The target is a DUF6894 domain-containing protein from Microvirga.

Target sequence: MRCFFYLVNDQETILDDTGVEVADLETATVQARKAIAELRQDDEDALENWSGWRLDIVCPEGSLLHSLNLVATLH

Starting nanobody, numbered sequentially along the chain: EVQLVESGGGLVQPGGSLRLSCTTSTSSSYVYRGGWYRQAPGKQRELVASISISGNAEYADSMKGRFTISRDNARNTVFLEMNNLTTEDTAVYYCNARLLSIRSGVHDYWGQGTQVTVSS

Folding the sequences together gives this model.
Amino acid sequence: MRCFFYLVNDQETILDDTGVEVADLETATVQARKAIAELRQDDEDALENWSGWRLDIVCPEGSLLHSLNLVATLH
Amino acid sequence: EVQLVESGGGLVQPGGSLRLSCTTSTSSSYVYRGGWYRQAPGKQRELVASISISGNAEYADSMKGRFTISRDNARNTVFLEMNNLTTEDTAVYYCNARLLSIRSGVHDYWGQGTQVTVSS
Repeated sequence: MRCFFYLVNDQETILDDTGVEVADLETATVQARKAIAELRQDDEDALENWSGWRLDIVCPEGSLLHSLNLVATLH
Repeated sequence: EVQLVESGGGLVQPGGSLRLSCTTSTSSSYVYRGGWYRQAPGKQRELVASISISGNAEYADSMKGRFTISRDNARNTVFLEMNNLTTEDTAVYYCNARLLSIRSGVHDYWGQGTQVTVSS
């Protein structure tokens, strides 16, 4: 399946025009969590720089499949 | 593939202004920090300015408010406005982009450089 990864906060949405081909939503979510974890390790000011941002996983039809906070604790 | 396209360099008189642009071509990746560095002949590459995705900017002390970094997230473009230029600003200016890739994580990319020459 093709998933699109939108980067979103209250002020703006940064669209993903291309998307990524993945086996299923679980795989897309795992890839996104790994990428966010690397960002948080690389960016020492991540809490300040990414406060209020989320990564939205969107289907080709435009439906929101899942949403991940970039700096929030995952529960 | 990731490509960084720099533009806006050139020859300018002392006291003049230039605006550098760096556009990052990518898919499913985001420039989470963009920056400009410069290197004059015989010197080490030095930071000029960097900016986060939320617009938080950092400047090298030597720029003293003459330079302004900004970004347009919709176009994946980072700008450096340089004002009151002096001959000491003559250097090759390099765009730097730190990307978050959904497929492969964090990556760091450099432009090929654009020459800025300040001369009468």

All structures and binding changes described here are computed predictions, not measurements.

## Round 1: Y32D

Y32D, in the binder's CDR1, outperforms the starting design in silico. The tyrosine lies against target L39 and W50 and hydrogen-bonds to target D42. Aspartate keeps both packing partners and hydrogen-bonds to W50 instead, though it sits near the target's negative D43. Neighbouring contacts also shift, and binder E58 is no longer close to the like charge of target D45. The new bond and these adjustments may outweigh any repulsion from D43. This variant becomes the running best.

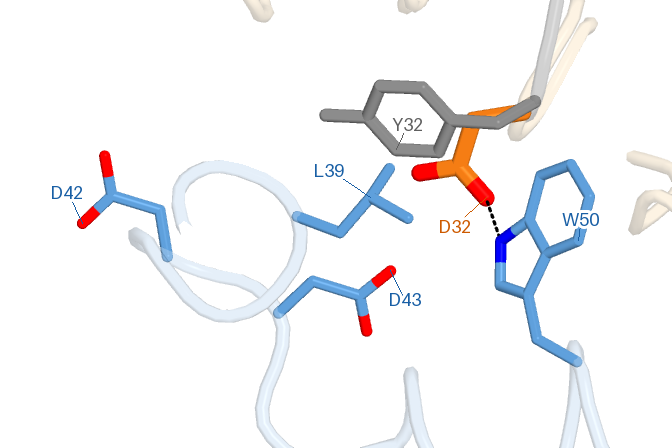
Y32D, with the old side chain in gray, the new one in orange, and target L39, D42, D43 and W50 in blue. These views use one predicted model apiece and draw its polar contacts as dashes; the text counts only contacts that most of the models share.

## Round 2: S54N

With S54N in CDR2, computed binding goes down. Serine hydrogen-bonds to the backbone of target N49, whereas asparagine only grazes target E48 and N49. The longer side chain probably cannot place its polar group where the hydroxyl sits, so serine stays.

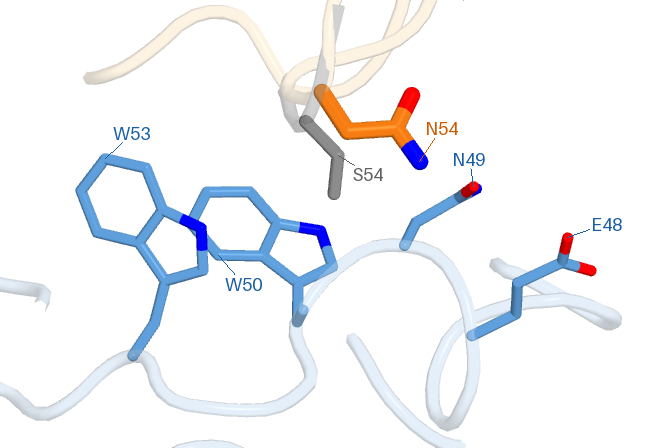
S54N beside target E48, N49, W50 and W53.

## Round 3: L100F

The CDR3 mutation L100F ranks worse than the running best. Leucine rests on A35 and L39 of a target helix. Phenylalanine keeps both and reaches target I36, but binder I102 loses its contact with target V20. The ring may gain its extra contact by disturbing the rest of the loop, and it is not kept.

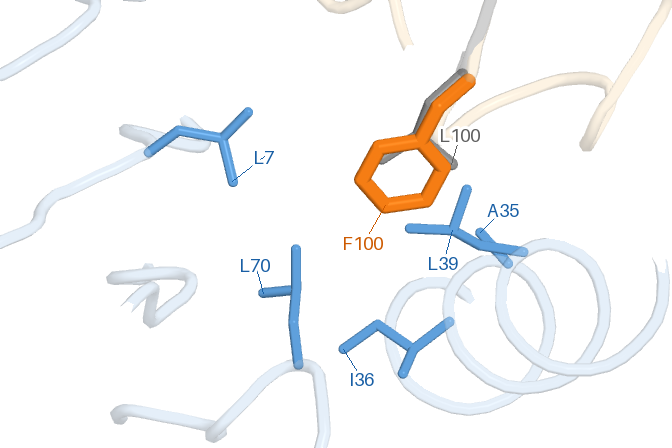
L100F among target L7, A35, I36, L39 and L70.

## Round 4: I102G

Computed binding falls sharply with I102G in CDR3. Isoleucine packs against target F5 and V20, and its backbone hydrogen-bonds to target Q31. The glycine variant has no reliably predicted binding position. Removing the side chain probably empties a hydrophobic patch and loosens the loop, and isoleucine is retained.

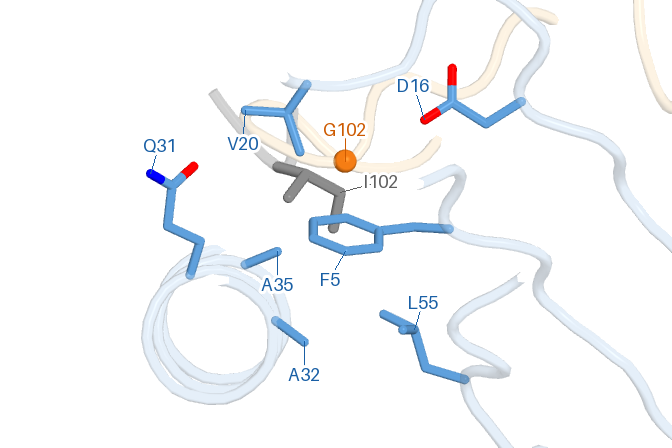
I102G with nearby target residues, including F5, V20, Q31 and L55.

## Round 5: I53R

I53R, in CDR2, underperforms by a wide margin in silico and is dropped. Isoleucine sits against target N49, W50 and W53, while the arginine variant cannot be placed with confidence. Arginine can stack on tryptophan, but its length and charge seem a poor match for this site.

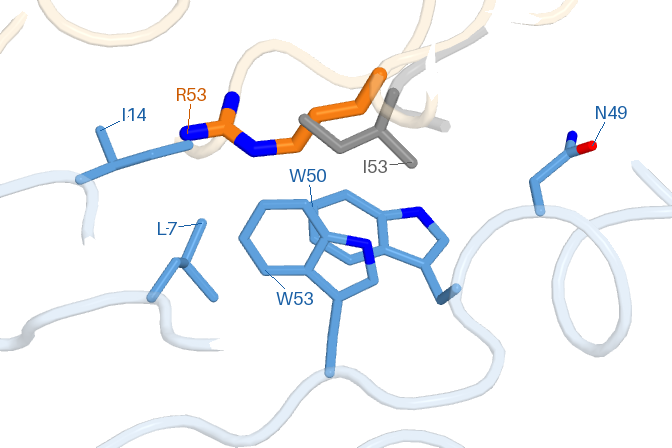
I53R, laid onto the earlier design's pose, near target N49, W50 and W53.

## Round 6: Y30L

In CDR1, Y30L ranks far worse. Tyrosine hydrogen-bonds to the backbone of target F5 and packs against target strand residues L7 and I14. The leucine complex is too uncertain for its contacts to be read. Leucine is hydrophobic but has neither the ring nor the hydroxyl, and either loss could matter. Tyrosine stays.

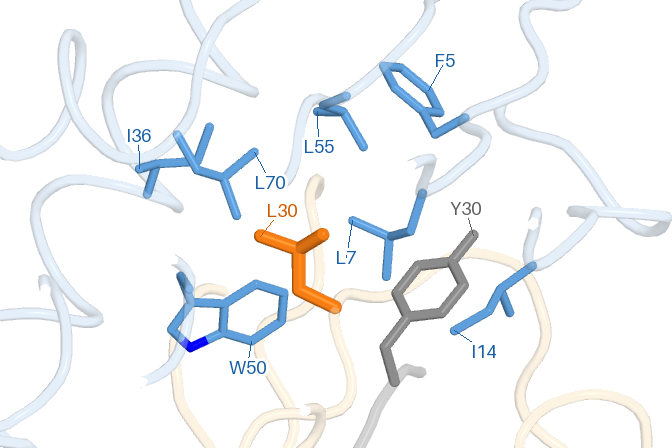
Y30L with surrounding target residues, including F5, L7, I14 and W50.

## Round 7: S28G

Computed binding goes up with S28G in CDR1. Serine only brushes target T18, and glycine makes similarly faint contact with target D16 and T18, so local contacts do not explain the gain. Elsewhere, binder I102 gains packing against target Q31 and A32. Glycine's backbone freedom may let the nanobody settle more closely. S28G joins Y32D in the running best.

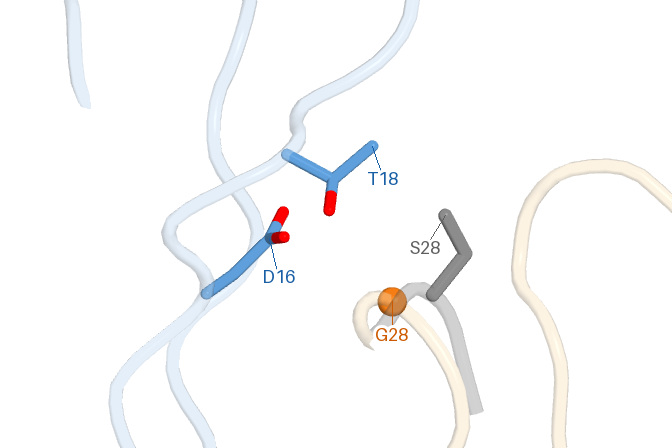
S28G next to target D16 and T18.

## Round 8: I102Y

The CDR3 mutation I102Y ranks far below the running best. Isoleucine now fits among target F5, Q31, A32 and L55, but tyrosine yields no dependable model of the complex. Since glycine also fares badly, the site appears to need a hydrophobic side chain of intermediate size. Isoleucine remains.

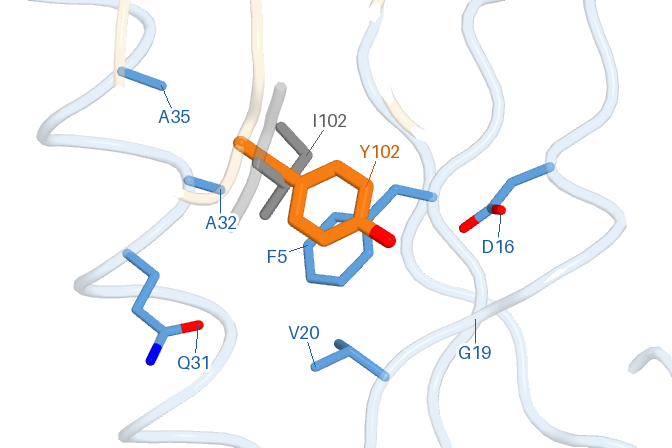
I102Y with nearby target residues, including F5, V20, Q31 and A32.

## Round 9: I53V

I53V, in CDR2, leaves computed binding essentially unchanged. Valine keeps isoleucine's contacts with target N49, W50 and W53. Binder S27 gains hydrogen bonds to target D17 and T18, while binder S54 trades its hydrogen bond to N49 for packing. Isoleucine's extra carbon seems dispensable, but with no clear gain the running best keeps it.

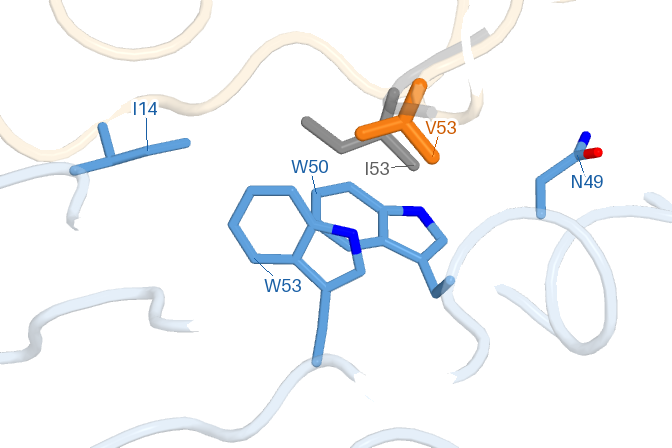
I53V beside target I14, N49, W50 and W53.

## Round 10: D32Y

Restoring the CDR1 tyrosine with D32Y sends computed binding steeply down. Packing against target L39 and W50 persists, but the hydrogen bond moves from W50 back to target D42. Binder R98 gains a salt bridge with D42 and loses its hydrogen bonds to the backbone of target E38 and L39. Aspartate may therefore help partly by letting R98 hold that stretch of helix, and it is kept.

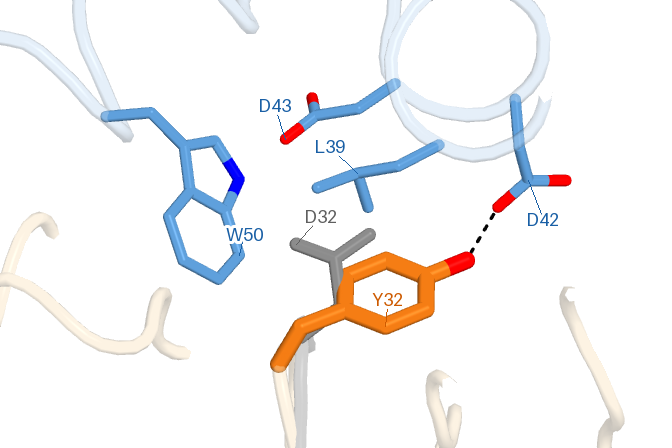
D32Y among target L39, D42, D43 and W50.

## Round 11: Y30L

Tried again with S28G present, Y30L once more underperforms heavily in silico. Tyrosine still bonds to the target's F5 backbone and lies against its L7 and I14, while leucine again leaves the binding position unresolved. The nearby glycine does not appear to ease CDR1's need for tyrosine, which stays.

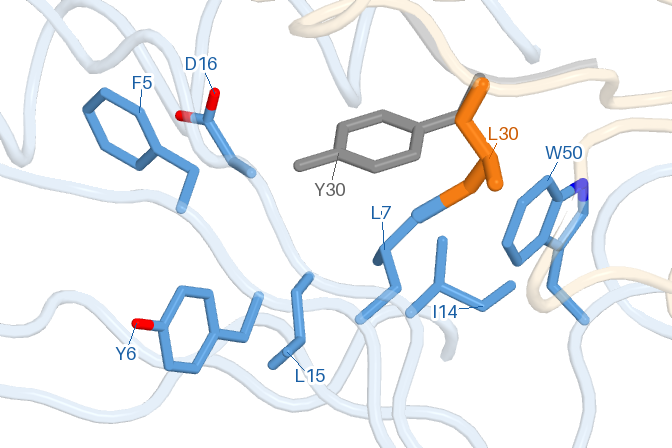
Y30L with neighbouring target residues, including F5, Y6, L7 and I14.

## Round 12: I53L

In CDR2, I53L ranks far worse and is discarded. Leucine still touches target W50 and W53 but loses target N49. Binder S52 and S54 also lose contacts with N49, although binder S27 gains hydrogen bonds to target D17 and T18. Leucine and isoleucine are isomers, so shape is the likely cause. Isoleucine and the tolerated valine both branch at the beta carbon, whereas leucine branches one carbon farther out.

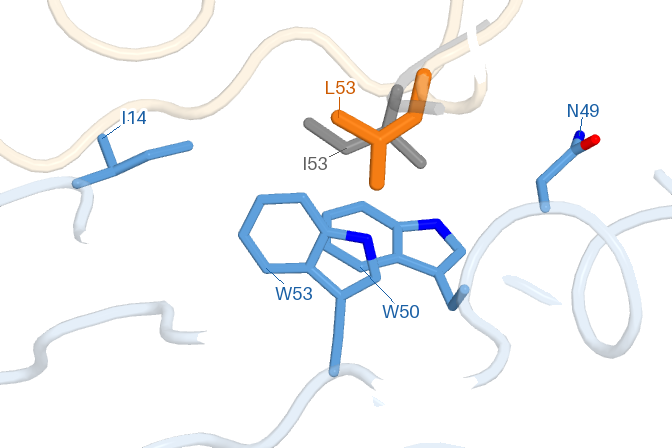
I53L near target I14, N49, W50 and W53.

## Round 13: Y30E

A large drop in computed binding follows Y30E in CDR1. No trustworthy arrangement replaces tyrosine's contacts with target F5, L7 and I14. Glutamate would put a charge against hydrophobic residues and, when ionized, cannot donate a hydrogen bond. Together with leucine, it suggests that this position needs a ring, a hydroxyl or both. The running best is unchanged.

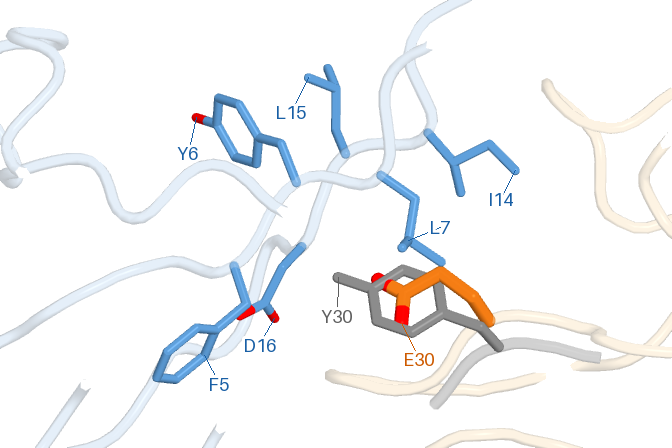
Y30E with nearby target residues, including F5, L7, I14 and D16.

## Round 14: N56S

N56S, in CDR2, outperforms the running best in silico. Asparagine makes only glancing contact with target N49, and serine has no consistent target partner, so the benefit is probably indirect. Binder S27 gains hydrogen bonds to target D17 and T18, binder S52 stops packing against N49, and binder S54 trades its hydrogen bond to N49 for packing. Similar shifts accompany I53V without a gain, so they do not fully explain the result. N56S is carried forward.

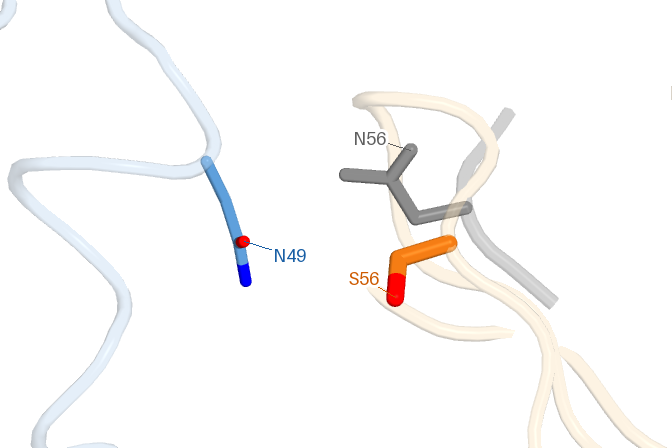
N56S beside target N49.

## Round 15: I53T

Computed binding goes down steeply with I53T in CDR2. Isoleucine packs against target N49, W50 and W53, whereas the threonine variant cannot be positioned reliably. Threonine has nearly the shape of valine, with a hydroxyl replacing one methyl group. The site therefore seems to need nonpolar character as well as beta branching, and isoleucine stays.

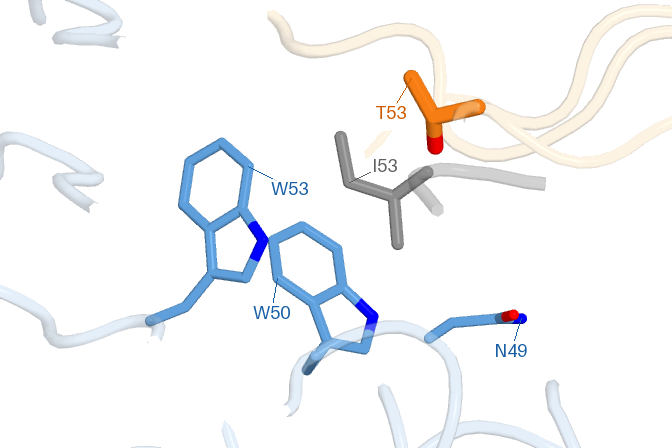
I53T next to target N49, W50 and W53.

## Round 16: V106P

The CDR3 mutation V106P ranks far worse and is not kept. Both residues pack against target E38 and L39, but only valine makes a backbone hydrogen bond to E38. Proline lacks an amide hydrogen and restricts the backbone, which probably explains the loss. Binder S27 also loses its hydrogen bonds, and new packing by binder R98 and R103 does not appear to compensate.

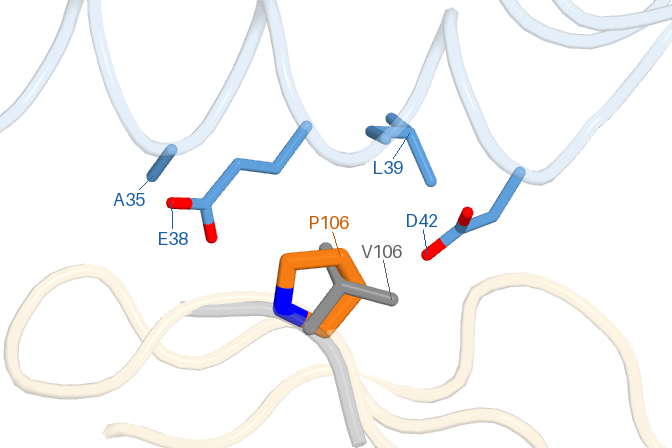
V106P among target A35, E38, L39 and D42.

## The resulting design

The overall best design carries S28G, Y32D and N56S. It ranks far better than the starting nanobody, and its interface is predicted with confidence.

Final sequence: EVQLVESGGGLVQPGGSLRLSCTTSTSGSYVDRGGWYRQAPGKQRELVASISISGSAEYADSMKGRFTISRDNARNTVFLEMNNLTTEDTAVYYCNARLLSIRSGVHDYWGQGTQVTVSS

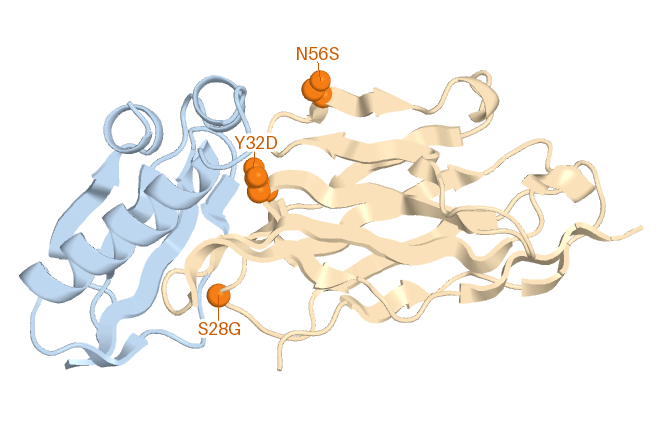
The final complex, with the target in pale blue, the binder in pale orange and the mutated side chains as orange spheres.

## What this target wants from a binder

The predictions favor a hydrophobic anchor in each binder loop. Tyrosine at position 30 packs against target L7 and I14 and bonds to the F5 backbone. A nonpolar, beta-branched residue at 53, isoleucine or valine, meets target N49, W50 and W53. Isoleucine at 102 fits among target F5, Q31, A32 and L55, supported by leucine at 100 on the helix.

Around these anchors, the favored design has binder D32 bonded to target W50, binder R98 holding the backbone around target L39 and pairing with target D43, and binder V106 bonded through its backbone to target E38. Small residues are preferred at the binder's lighter contacts: glycine at 28 and serine at 54 and 56.

The predictions argue against leucine or glutamate at binder position 30, tyrosine at 32, asparagine at 54, phenylalanine at 100, glycine or tyrosine at 102, and proline at 106. At 53, they disfavor charge, polarity and even a shifted branch point.